# Antibody Fv variants against a FeoC domain-containing protein

The target was the transcriptional regulator HTH-type FeoC domain-containing protein from Gammaproteobacteria.

Target sequence (residues carry no prefix): MILTRLKDHLVVNGRTNRTELAKIFGISEDGIDAMLTLWVAKGKISTTVSERPRLGQLNCDVYYRWNEEYELAVTVIN

Starting Fv (heavy chain H: and light chain L:, each numbered sequentially): VH: QITLKESGPTLVKPTQTLTLTCTVSGFSVTSYNIHWIRQPPGKALEWLGVIHVTDLKSYNAAFMSRLTITKDNSKNQVVLTMNNMDPVDTATYYCARQDGDLHSLDYWGQGTLVTVSS VL: DIQMTQSPSSLSASVGDRVTITCKASQDIIYDLAWYQQKPGKAPKLLIYDTSNRFTGVPDRFSGSGYGTDFTFTISSLQPEDIATYFCQQNGSGRFTFGQGTKLEIK

Modelled complex:
Amino acid sequence: MILTRLKDHLVVNGRTNRTELAKIFGISEDGIDAMLTLWVAKGKISTTVSERPRLGQLNCDVYYRWNEEYELAVTVIN
Amino acid sequence: QITLKESGPTLVKPTQTLTLTCTVSGFSVTSYNIHWIRQPPGKALEWLGVIHVTDLKSYNAAFMSRLTITKDNSKNQVVLTMNNMDPVDTATYYCARQDGDLHSLDYWGQGTLVTVSS
Amino acid sequence: DIQMTQSPSSLSASVGDRVTITCKASQDIIYDLAWYQQKPGKAPKLLIYDTSNRFTGVPDRFSGSGYGTDFTFTISSLQPEDIATYFCQQNGSGRFTFGQGTKLEIK
Repeated sequence: MILTRLKDHLVVNGRTNRTELAKIFGISEDGIDAMLTLWVAKGKISTTVSERPRLGQLNCDVYYRWNEEYELAVTVIN
Repeated sequence: QITLKESGPTLVKPTQTLTLTCTVSGFSVTSYNIHWIRQPPGKALEWLGVIHVTDLKSYNAAFMSRLTITKDNSKNQVVLTMNNMDPVDTATYYCARQDGDLHSLDYWGQGTLVTVSS
Repeated sequence: DIQMTQSPSSLSASVGDRVTITCKASQDIIYDLAWYQQKPGKAPKLLIYDTSNRFTGVPDRFSGSGYGTDFTFTISSLQPEDIATYFCQQNGSGRFTFGQGTKLEIK
């Protein structure tokens, strides 16, 4: 299942460029964004945008990283 | 009160299998990734591998053929197994916790020196 | 795998000096870098995470900066208790790698 494969890739390989994810999984960058949208909204995936000069123009590299959250106990807060 | 403690043999003969246990307290191995790191005497830290909260594993490519990391959630323990030990594997072995928000190794065990000698 | 190269390998400085250690990554790691302190005979301790954030209880004299491949760790005013080996470490990939360490001594 592609969603499970995307999650496992990010868990095992760490922060991964969106373009590289698109190549590995054989889908468009927009397709990667769409598949990860719910995890990004829930805070399970963090997104980093890195602007780099390329071909005389600023280009954006987008990176995804899986956040391994620990359970929040009510008593953890002071 | 967060603690990790490495336990196991301190002397291993060449070709034998090393088994080390990391016992943790103050947190659950179901909520944090546990890493193994070693340090040969007087040398740099060398990352060995990780077991994730999801039970996925990643290993240093140099060791992956002889390295296994497993965990026992009920005992709050992580186990390192390294086959075919050699005198060059003599090192202090650490387990450490990765915090999900910091992405870094925030708490380390005290380490255990393992000597591989005939 | 991502190689981390620290400079210098060893350093001698006086109390009160500003100390700077650099770390270079073989590829872009964004800001996924930590710094650790290891005193003789002890386990490493986390000082700095995500390039520039001090871990709990770390004194203000310790700081970090950088982005991409070039990172700097600074002690603003060296204290006698800062004698240690310092390691950088990348956590951007699923296979962590450490720099070779910088041994800091007091003159």

Every structure and binding verdict here came from computed predictions, not from measurement.

## 1. L:Y31→W and L:D32→G

Owing to L:Y31→W and L:D32→G, the predicted complex weakened. In the starting design, CDR-L1 residue L:D32 formed salt bridges with target R15 and R65, while L:Y31 only grazed R15 and T48. The variant could not be placed reliably, so its contacts were unknown. Removing a carboxylate from between the arginines seemed the likelier cause, although the bulkier tryptophan was not tested separately. The starting design remained the incumbent.

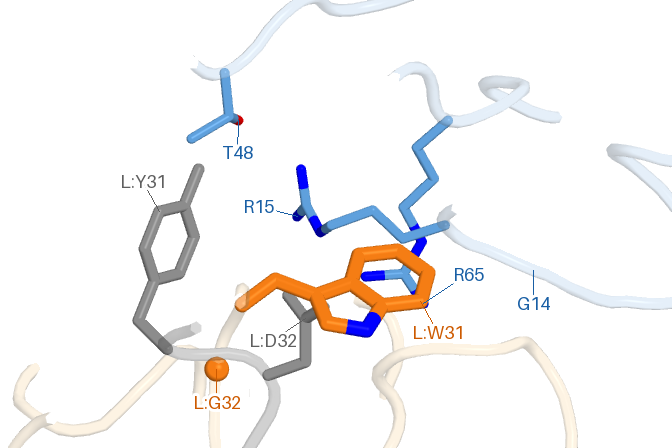
L:Y31→W and L:D32→G are laid onto the incumbent's pose near G14, R15, T48 and R65, with old side chains gray, new ones orange and target residues blue. Only one of the repeated predictions is pictured each time, with dashes for its possible hydrogen bonds; the description keeps to bonds found in a majority of the models.

## 2. H:S58→K

When H:S58→K was applied, the modelled hold on the target weakened, and the substitution was dropped. The CDR-H2 serine had hydrogen-bonded to the backbone of V12, in a target helix. No dependable pose emerged with lysine, whose long, charged side chain was probably a poor replacement for a small hydroxyl working so close to the main chain.

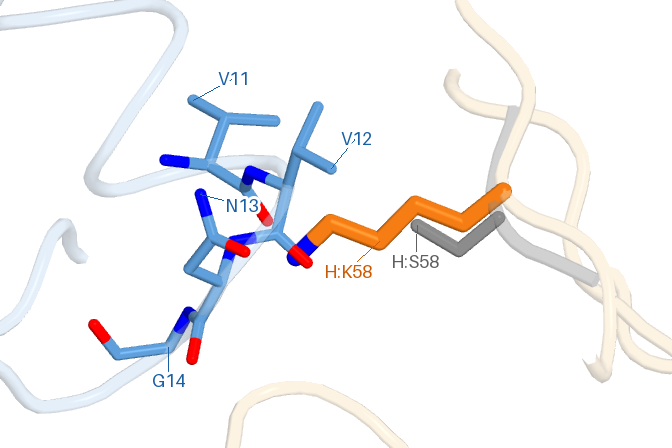
H:S58→K is laid onto the incumbent's pose beside target V11, V12, N13 and G14.

## 3. H:H103→S

With H:H103→S introduced, the predicted verdict for binding was impairment, so histidine stayed. In CDR-H3, its ring had rested against target R65, whereas the serine variant had no clear binding mode. An imidazole offers a flat surface to an arginine side chain, and serine was presumably too small to supply one.

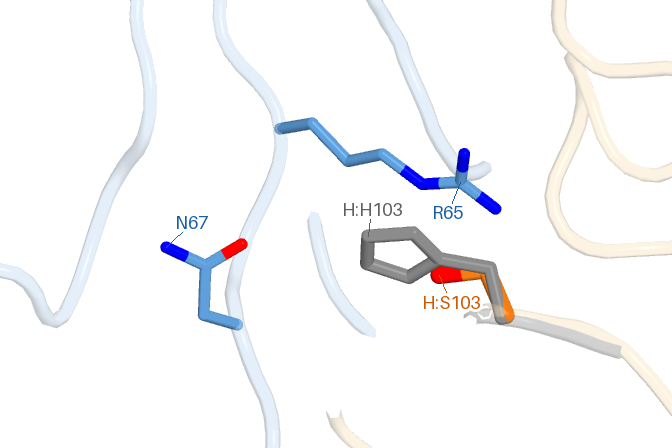
H:H103→S is overlaid on the incumbent's pose with target R65 and N67.

## 4. L:D28→Y and L:G94→R

As a result of L:D28→Y and L:G94→R, the complex was computed to be weaker, and neither was kept. L:D28 in CDR-L1 had formed a salt bridge with R52, and L:G94 in CDR-L3 had made a main-chain hydrogen bond with the backbone of N13. The variant's placement was uncertain. Tyrosine could not preserve the charge pair, and arginine may have crowded the close approach of the backbones, but these effects could not be separated.

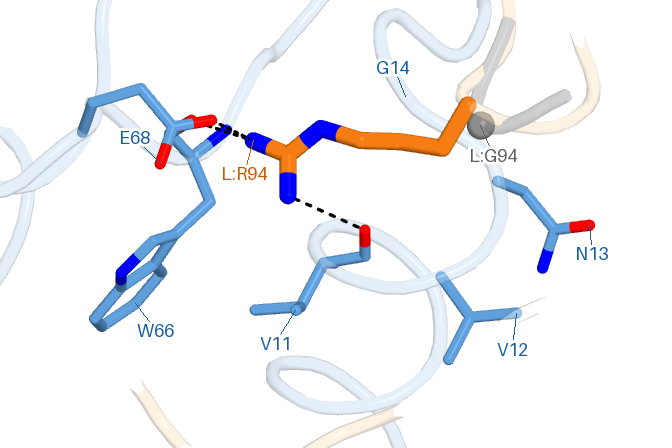
L:G94→R is shown with target V11 to G14, W66 and E68.

## 5. H:S58→Y and L:Y31→M

When H:S58→Y and L:Y31→M were applied, predicted binding fell, leaving the incumbent unchanged. The pair replaced the serine bonded to the V12 backbone and the tyrosine that brushed R15 and T48, and it gave no trustworthy pose. As with lysine in variant 2, a large residue at H:58 may have fitted poorly, though losing the aromatic ring at L:31 could also have mattered.

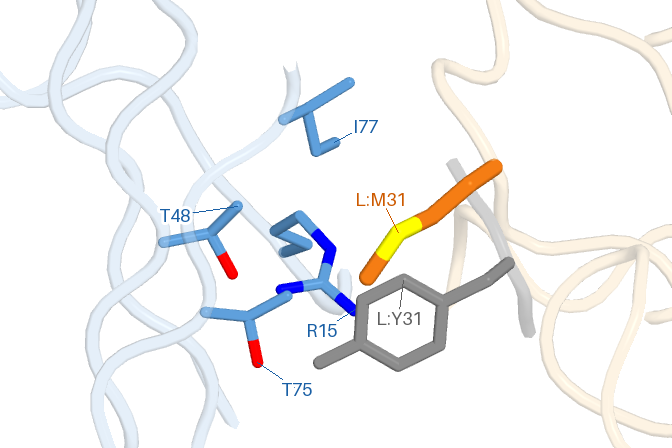
L:Y31→M is shown among target R15, T48, T75 and I77.

## 6. H:S31→Y and H:Y32→W

Once H:S31→Y and H:Y32→W were introduced, the computed verdict was impaired binding, and the pair was set aside. Both original CDR-H1 residues had lain against Y70 in a target loop. Enlarging these neighbours together may have left too little room for that ring, but the variant's position was too uncertain to confirm a clash or assign it to either substitution.

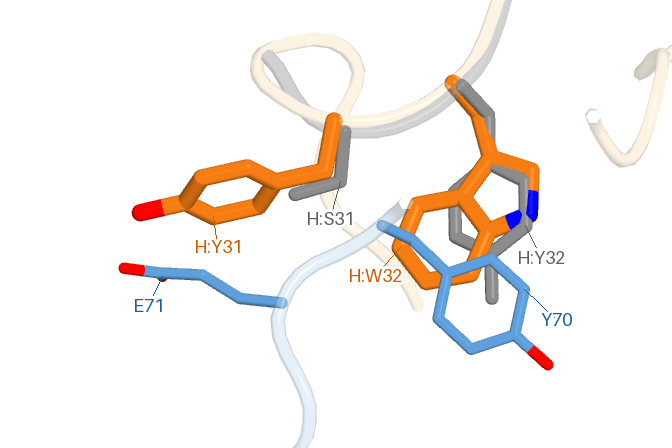
H:S31→Y and H:Y32→W are laid onto the incumbent's pose next to target Y70 and E71.

## 7. L:N91→H and L:S93→G

Owing to L:N91→H and L:S93→G, the modelled complex lost strength, and the incumbent stood. In CDR-L3, L:N91 had hydrogen-bonded to R65 through both backbone and side chain, while L:S93 lightly touched N13 and G14. No reliable contacts could be read for the variant. Histidine may have failed to reproduce the amide's geometry, or glycine may have made the loop too flexible.

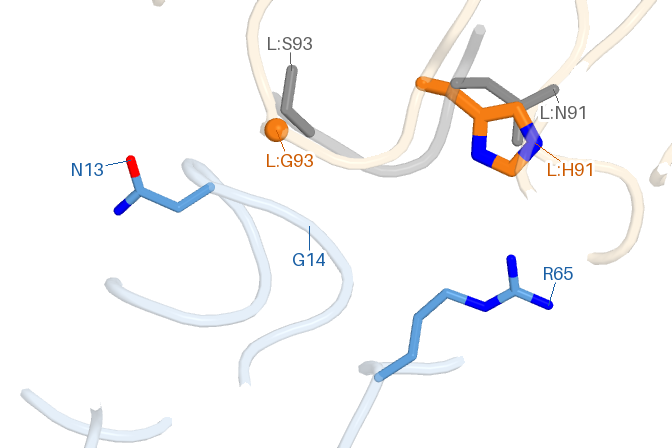
L:N91→H and L:S93→G appear with target N13, G14 and R65.

## 8. H:H103→Y

When H:H103→Y was applied, contact with the target was predicted to weaken, and histidine was again retained. The original ring had packed against R65, and the tyrosine variant settled into no convincing pose. Taken with the serine result, this suggested that a ring alone was insufficient and that histidine's compact size or hydrogen-bonding nitrogens mattered.

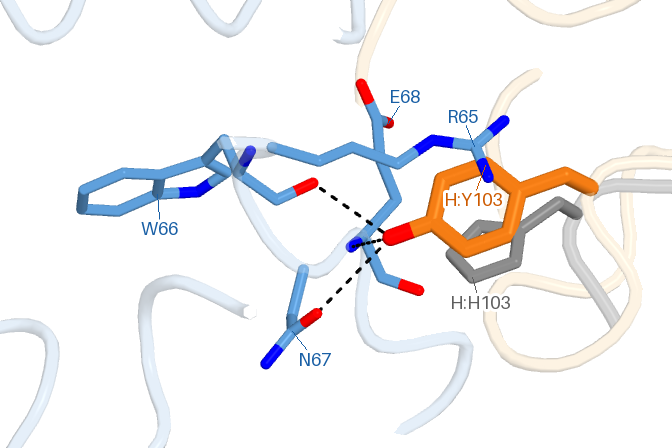
H:H103→Y is shown beside target R65, W66, N67 and E68.

## 9. L:D28→E and L:G92→R

With L:D28→E and L:G92→R introduced, the expected effect on binding was impairment, so neither was carried forward. L:D28 had paired with R52, and L:G92 in CDR-L3 had bonded backbone to backbone with R15. The new arrangement could not be modelled with confidence. Glutamate kept the negative charge, whereas arginine would have brought a positive one near R15 and R65. Repulsion was therefore plausible, although the longer acid could not be ruled out.

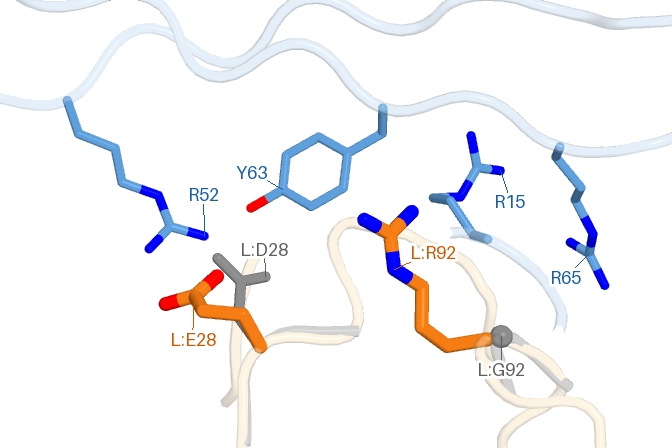
L:G92→R and L:D28→E are overlaid on the incumbent's pose with target R15, R52, Y63 and R65.

## 10. H:D101→R

Owing to H:D101→R, the predicted complex strengthened, and this variant became the incumbent. The CDR-H3 aspartate had only skimmed Y70, and the arginine made similarly slight contact with E69. Elsewhere, H:H103 gained packing against N67 and L:Y31 gained a hydrogen bond to T48. Because this target loop carried E68, E69 and E71, exchanging an acid for a base probably eased repulsion, even without a salt bridge.

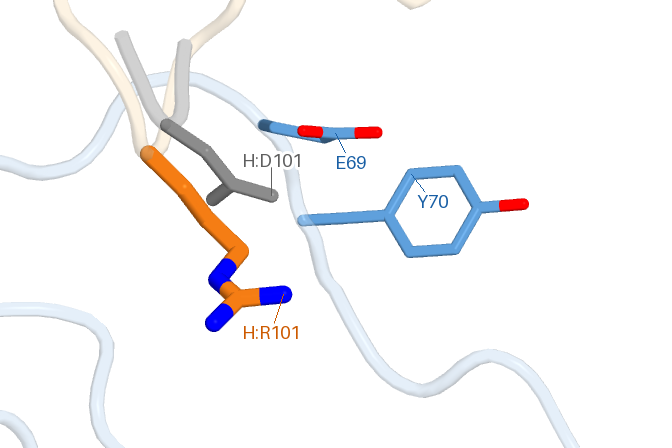
H:D101→R is shown near target E69 and Y70.

## 11. L:G92→F

When L:G92→F was added, the modelled hold on the target strengthened greatly, making this the new incumbent. Phenylalanine preserved glycine's backbone hydrogen bond with R15 and added packing against R15 and Y63. H:H103 also gained a hydrogen bond to R65 and L:Y31 packed against T48, while L:I30 lost its packing with R15 and L:N91 its backbone bond to R65. The ring likely covered strand surface that glycine had left bare. Unlike the arginine of variant 9, it could lie against R15 without bringing a like charge.

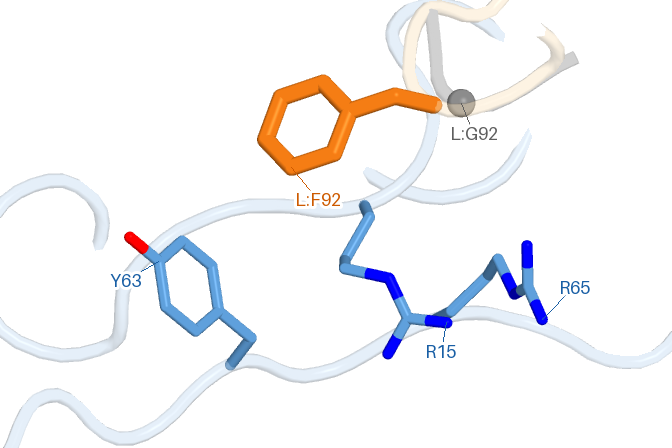
L:G92→F is shown with target R15, Y63 and R65.

## 12. H:L56→R

With H:L56→R introduced, the predicted verdict was poorer binding, and leucine stayed. This CDR-H2 residue had nestled against D8, V11 and V12 on the target helix. Arginine formed a salt bridge with D8 and still met V12, but the V11 contact disappeared, as did packing between H:N33 and E68. The charge pair apparently did not repay the loss of a branched hydrophobic side chain against the valines.

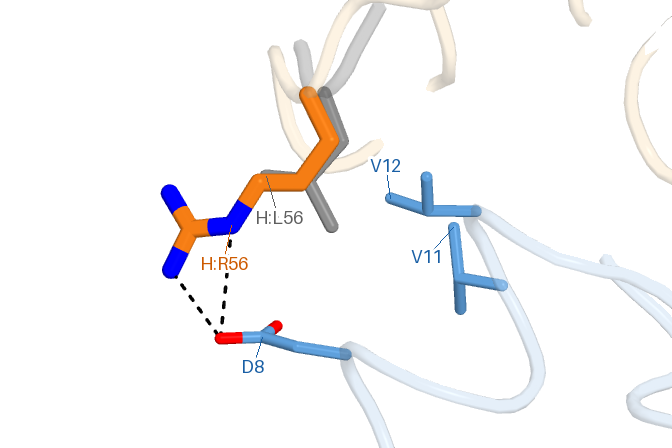
H:L56→R appears beside target D8, V11 and V12.

## 13. H:H103→Q and L:G94→N

Because of H:H103→Q and L:G94→N, the computed complex weakened, and both were discarded. Histidine had packed against and hydrogen-bonded to R65 and N67, whereas glutamine kept only the R65 packing. L:N94 retained the backbone bond with N13, added a hydrogen bond to the V11 backbone and lay against N13 and G14.

Elsewhere, L:I30 regained contact with R15, but L:Y31 lost its hold on T48 and L:N91 its hydrogen bond to R65. The losses at H:103 fitted the earlier results there, although asparagine's own effect remained unresolved.

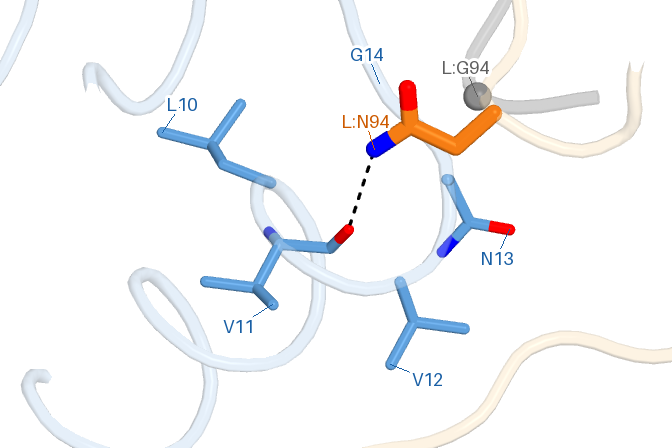
L:G94→N is shown along target L10 to G14.

## 14. H:L102→H and L:I30→L

When H:L102→H and L:I30→L were applied, predicted binding strengthened, and both entered the incumbent. H:L102 in CDR-H3 had made no consistent target contact, and histidine only grazed R65. In CDR-L1, leucine packed against Y63 as isoleucine had.

The clearer changes lay at other residues. H:G100 gained main-chain hydrogen bonds with the backbones of E68 and E69, and the backbone of H:R101 bonded to R65. Packing was lost between H:N33 and E68, H:H103 and N67, and L:Y31 and T48. A better-seated CDR-H3 backbone may have explained the gain, but neither substitution could be credited alone.

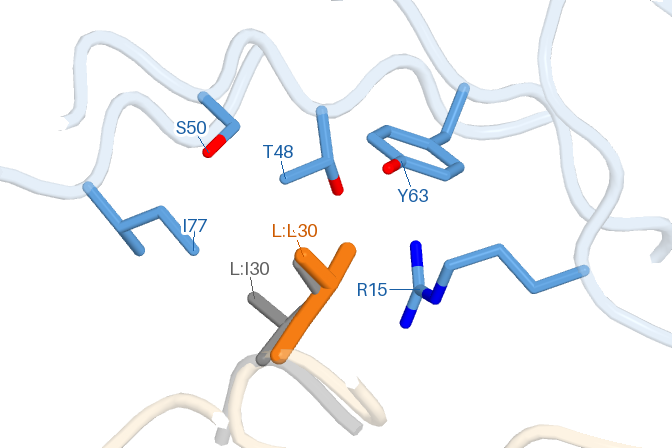
L:I30→L is shown among target R15, T48, S50, Y63 and I77.

## 15. H:S31→Y

With H:S31→Y introduced alone, the computed verdict for binding was essentially no change, and serine was kept. Both residues made only glancing contact with E68. L:Y31 lost packing against T75 and I77, and framework residue L:Y67 against I77, with no evident cost. This hinted that H:Y32→W, or the combination, had hurt variant 6, although H:S31 had different contacts in that earlier background.

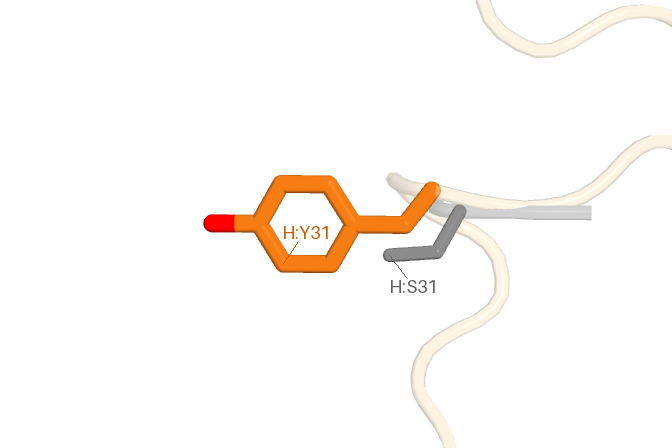
H:S31→Y is shown with no target residue close enough to be drawn.

## 16. H:R101→K

Following H:R101→K, the predicted complex stayed about as strong as before, so arginine remained. Lysine reproduced both the backbone hydrogen bond to R65 and the packing against E69. The position thus seemed to suit a long, positive side chain without requiring arginine's guanidinium group.

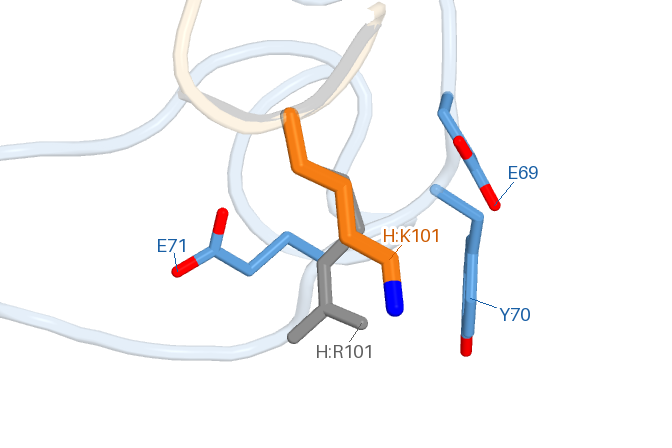
H:R101→K appears near target E69, Y70 and E71.

## 17. L:D28→M

When L:D28→M was applied, binding was predicted to persist largely unchanged, and the incumbent was retained. L:D28 no longer held the salt bridge to R52 seen in the starting design, or any other stable target contact, and methionine merely brushed Y63. In this background there was apparently little to lose or gain at the position.

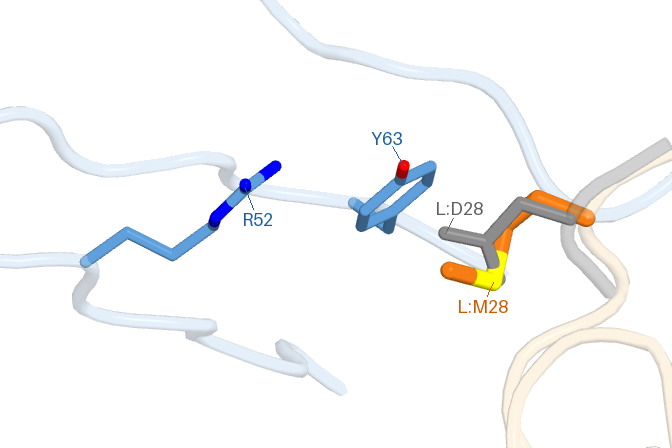
L:D28→M is shown with target R52 and Y63.

## Final design and target preferences

The best design was variant 14, which carried H:D101→R, H:L102→H, L:I30→L and L:G92→F. Its predicted binding was far better than that of the starting design, and its interface was modelled with confidence.

Final Fv: VH: QITLKESGPTLVKPTQTLTLTCTVSGFSVTSYNIHWIRQPPGKALEWLGVIHVTDLKSYNAAFMSRLTITKDNSKNQVVLTMNNMDPVDTATYYCARQDGRHHSLDYWGQGTLVTVSS VL: DIQMTQSPSSLSASVGDRVTITCKASQDILYDLAWYQQKPGKAPKLLIYDTSNRFTGVPDRFSGSGYGTDFTFTISSLQPEDIATYFCQQNFSGRFTFGQGTKLEIK

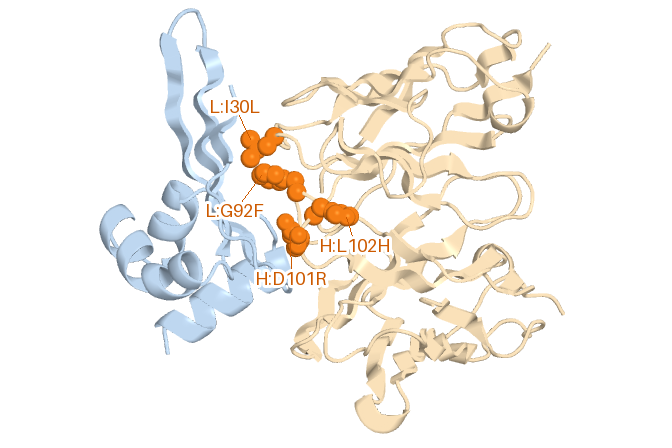
The whole final complex is shown with the target pale blue, the binder pale orange and the side chains that differ from the start as orange spheres.

On the target's strands, the predictions favored an uncharged aromatic ring at L:92 against R15 and Y63, the substitution with the largest gain. Around it, the best design kept an acid at L:32 paired with R15 and R65, an aliphatic side chain at L:30 on Y63, and tyrosines at L:31 and L:67 over I77.

Along the acidic target loop, they favored arginine or lysine at H:101 and histidine at H:103, which engaged R65, N67 and the backbone of W66. The H:G100 backbone bonded to E68 and E69, while H:D99 remained close to E69 as a like charge whose replacement was untested. At the helix and the loop after it, they favored hydrophobic leucine at H:56 and small, polar serine at H:58, with glycine retained at L:94 beside N13.

H:31 and L:28 tolerated the single substitutions tried in the best design. The predictions argued against long or bulky residues at H:58, replacing histidine at H:103, and trading hydrophobic packing at H:56 for a salt bridge. Less directly, since the evidence came from paired substitutions, they also disfavored removing the acid at L:32 or placing arginine at L:92 or L:94.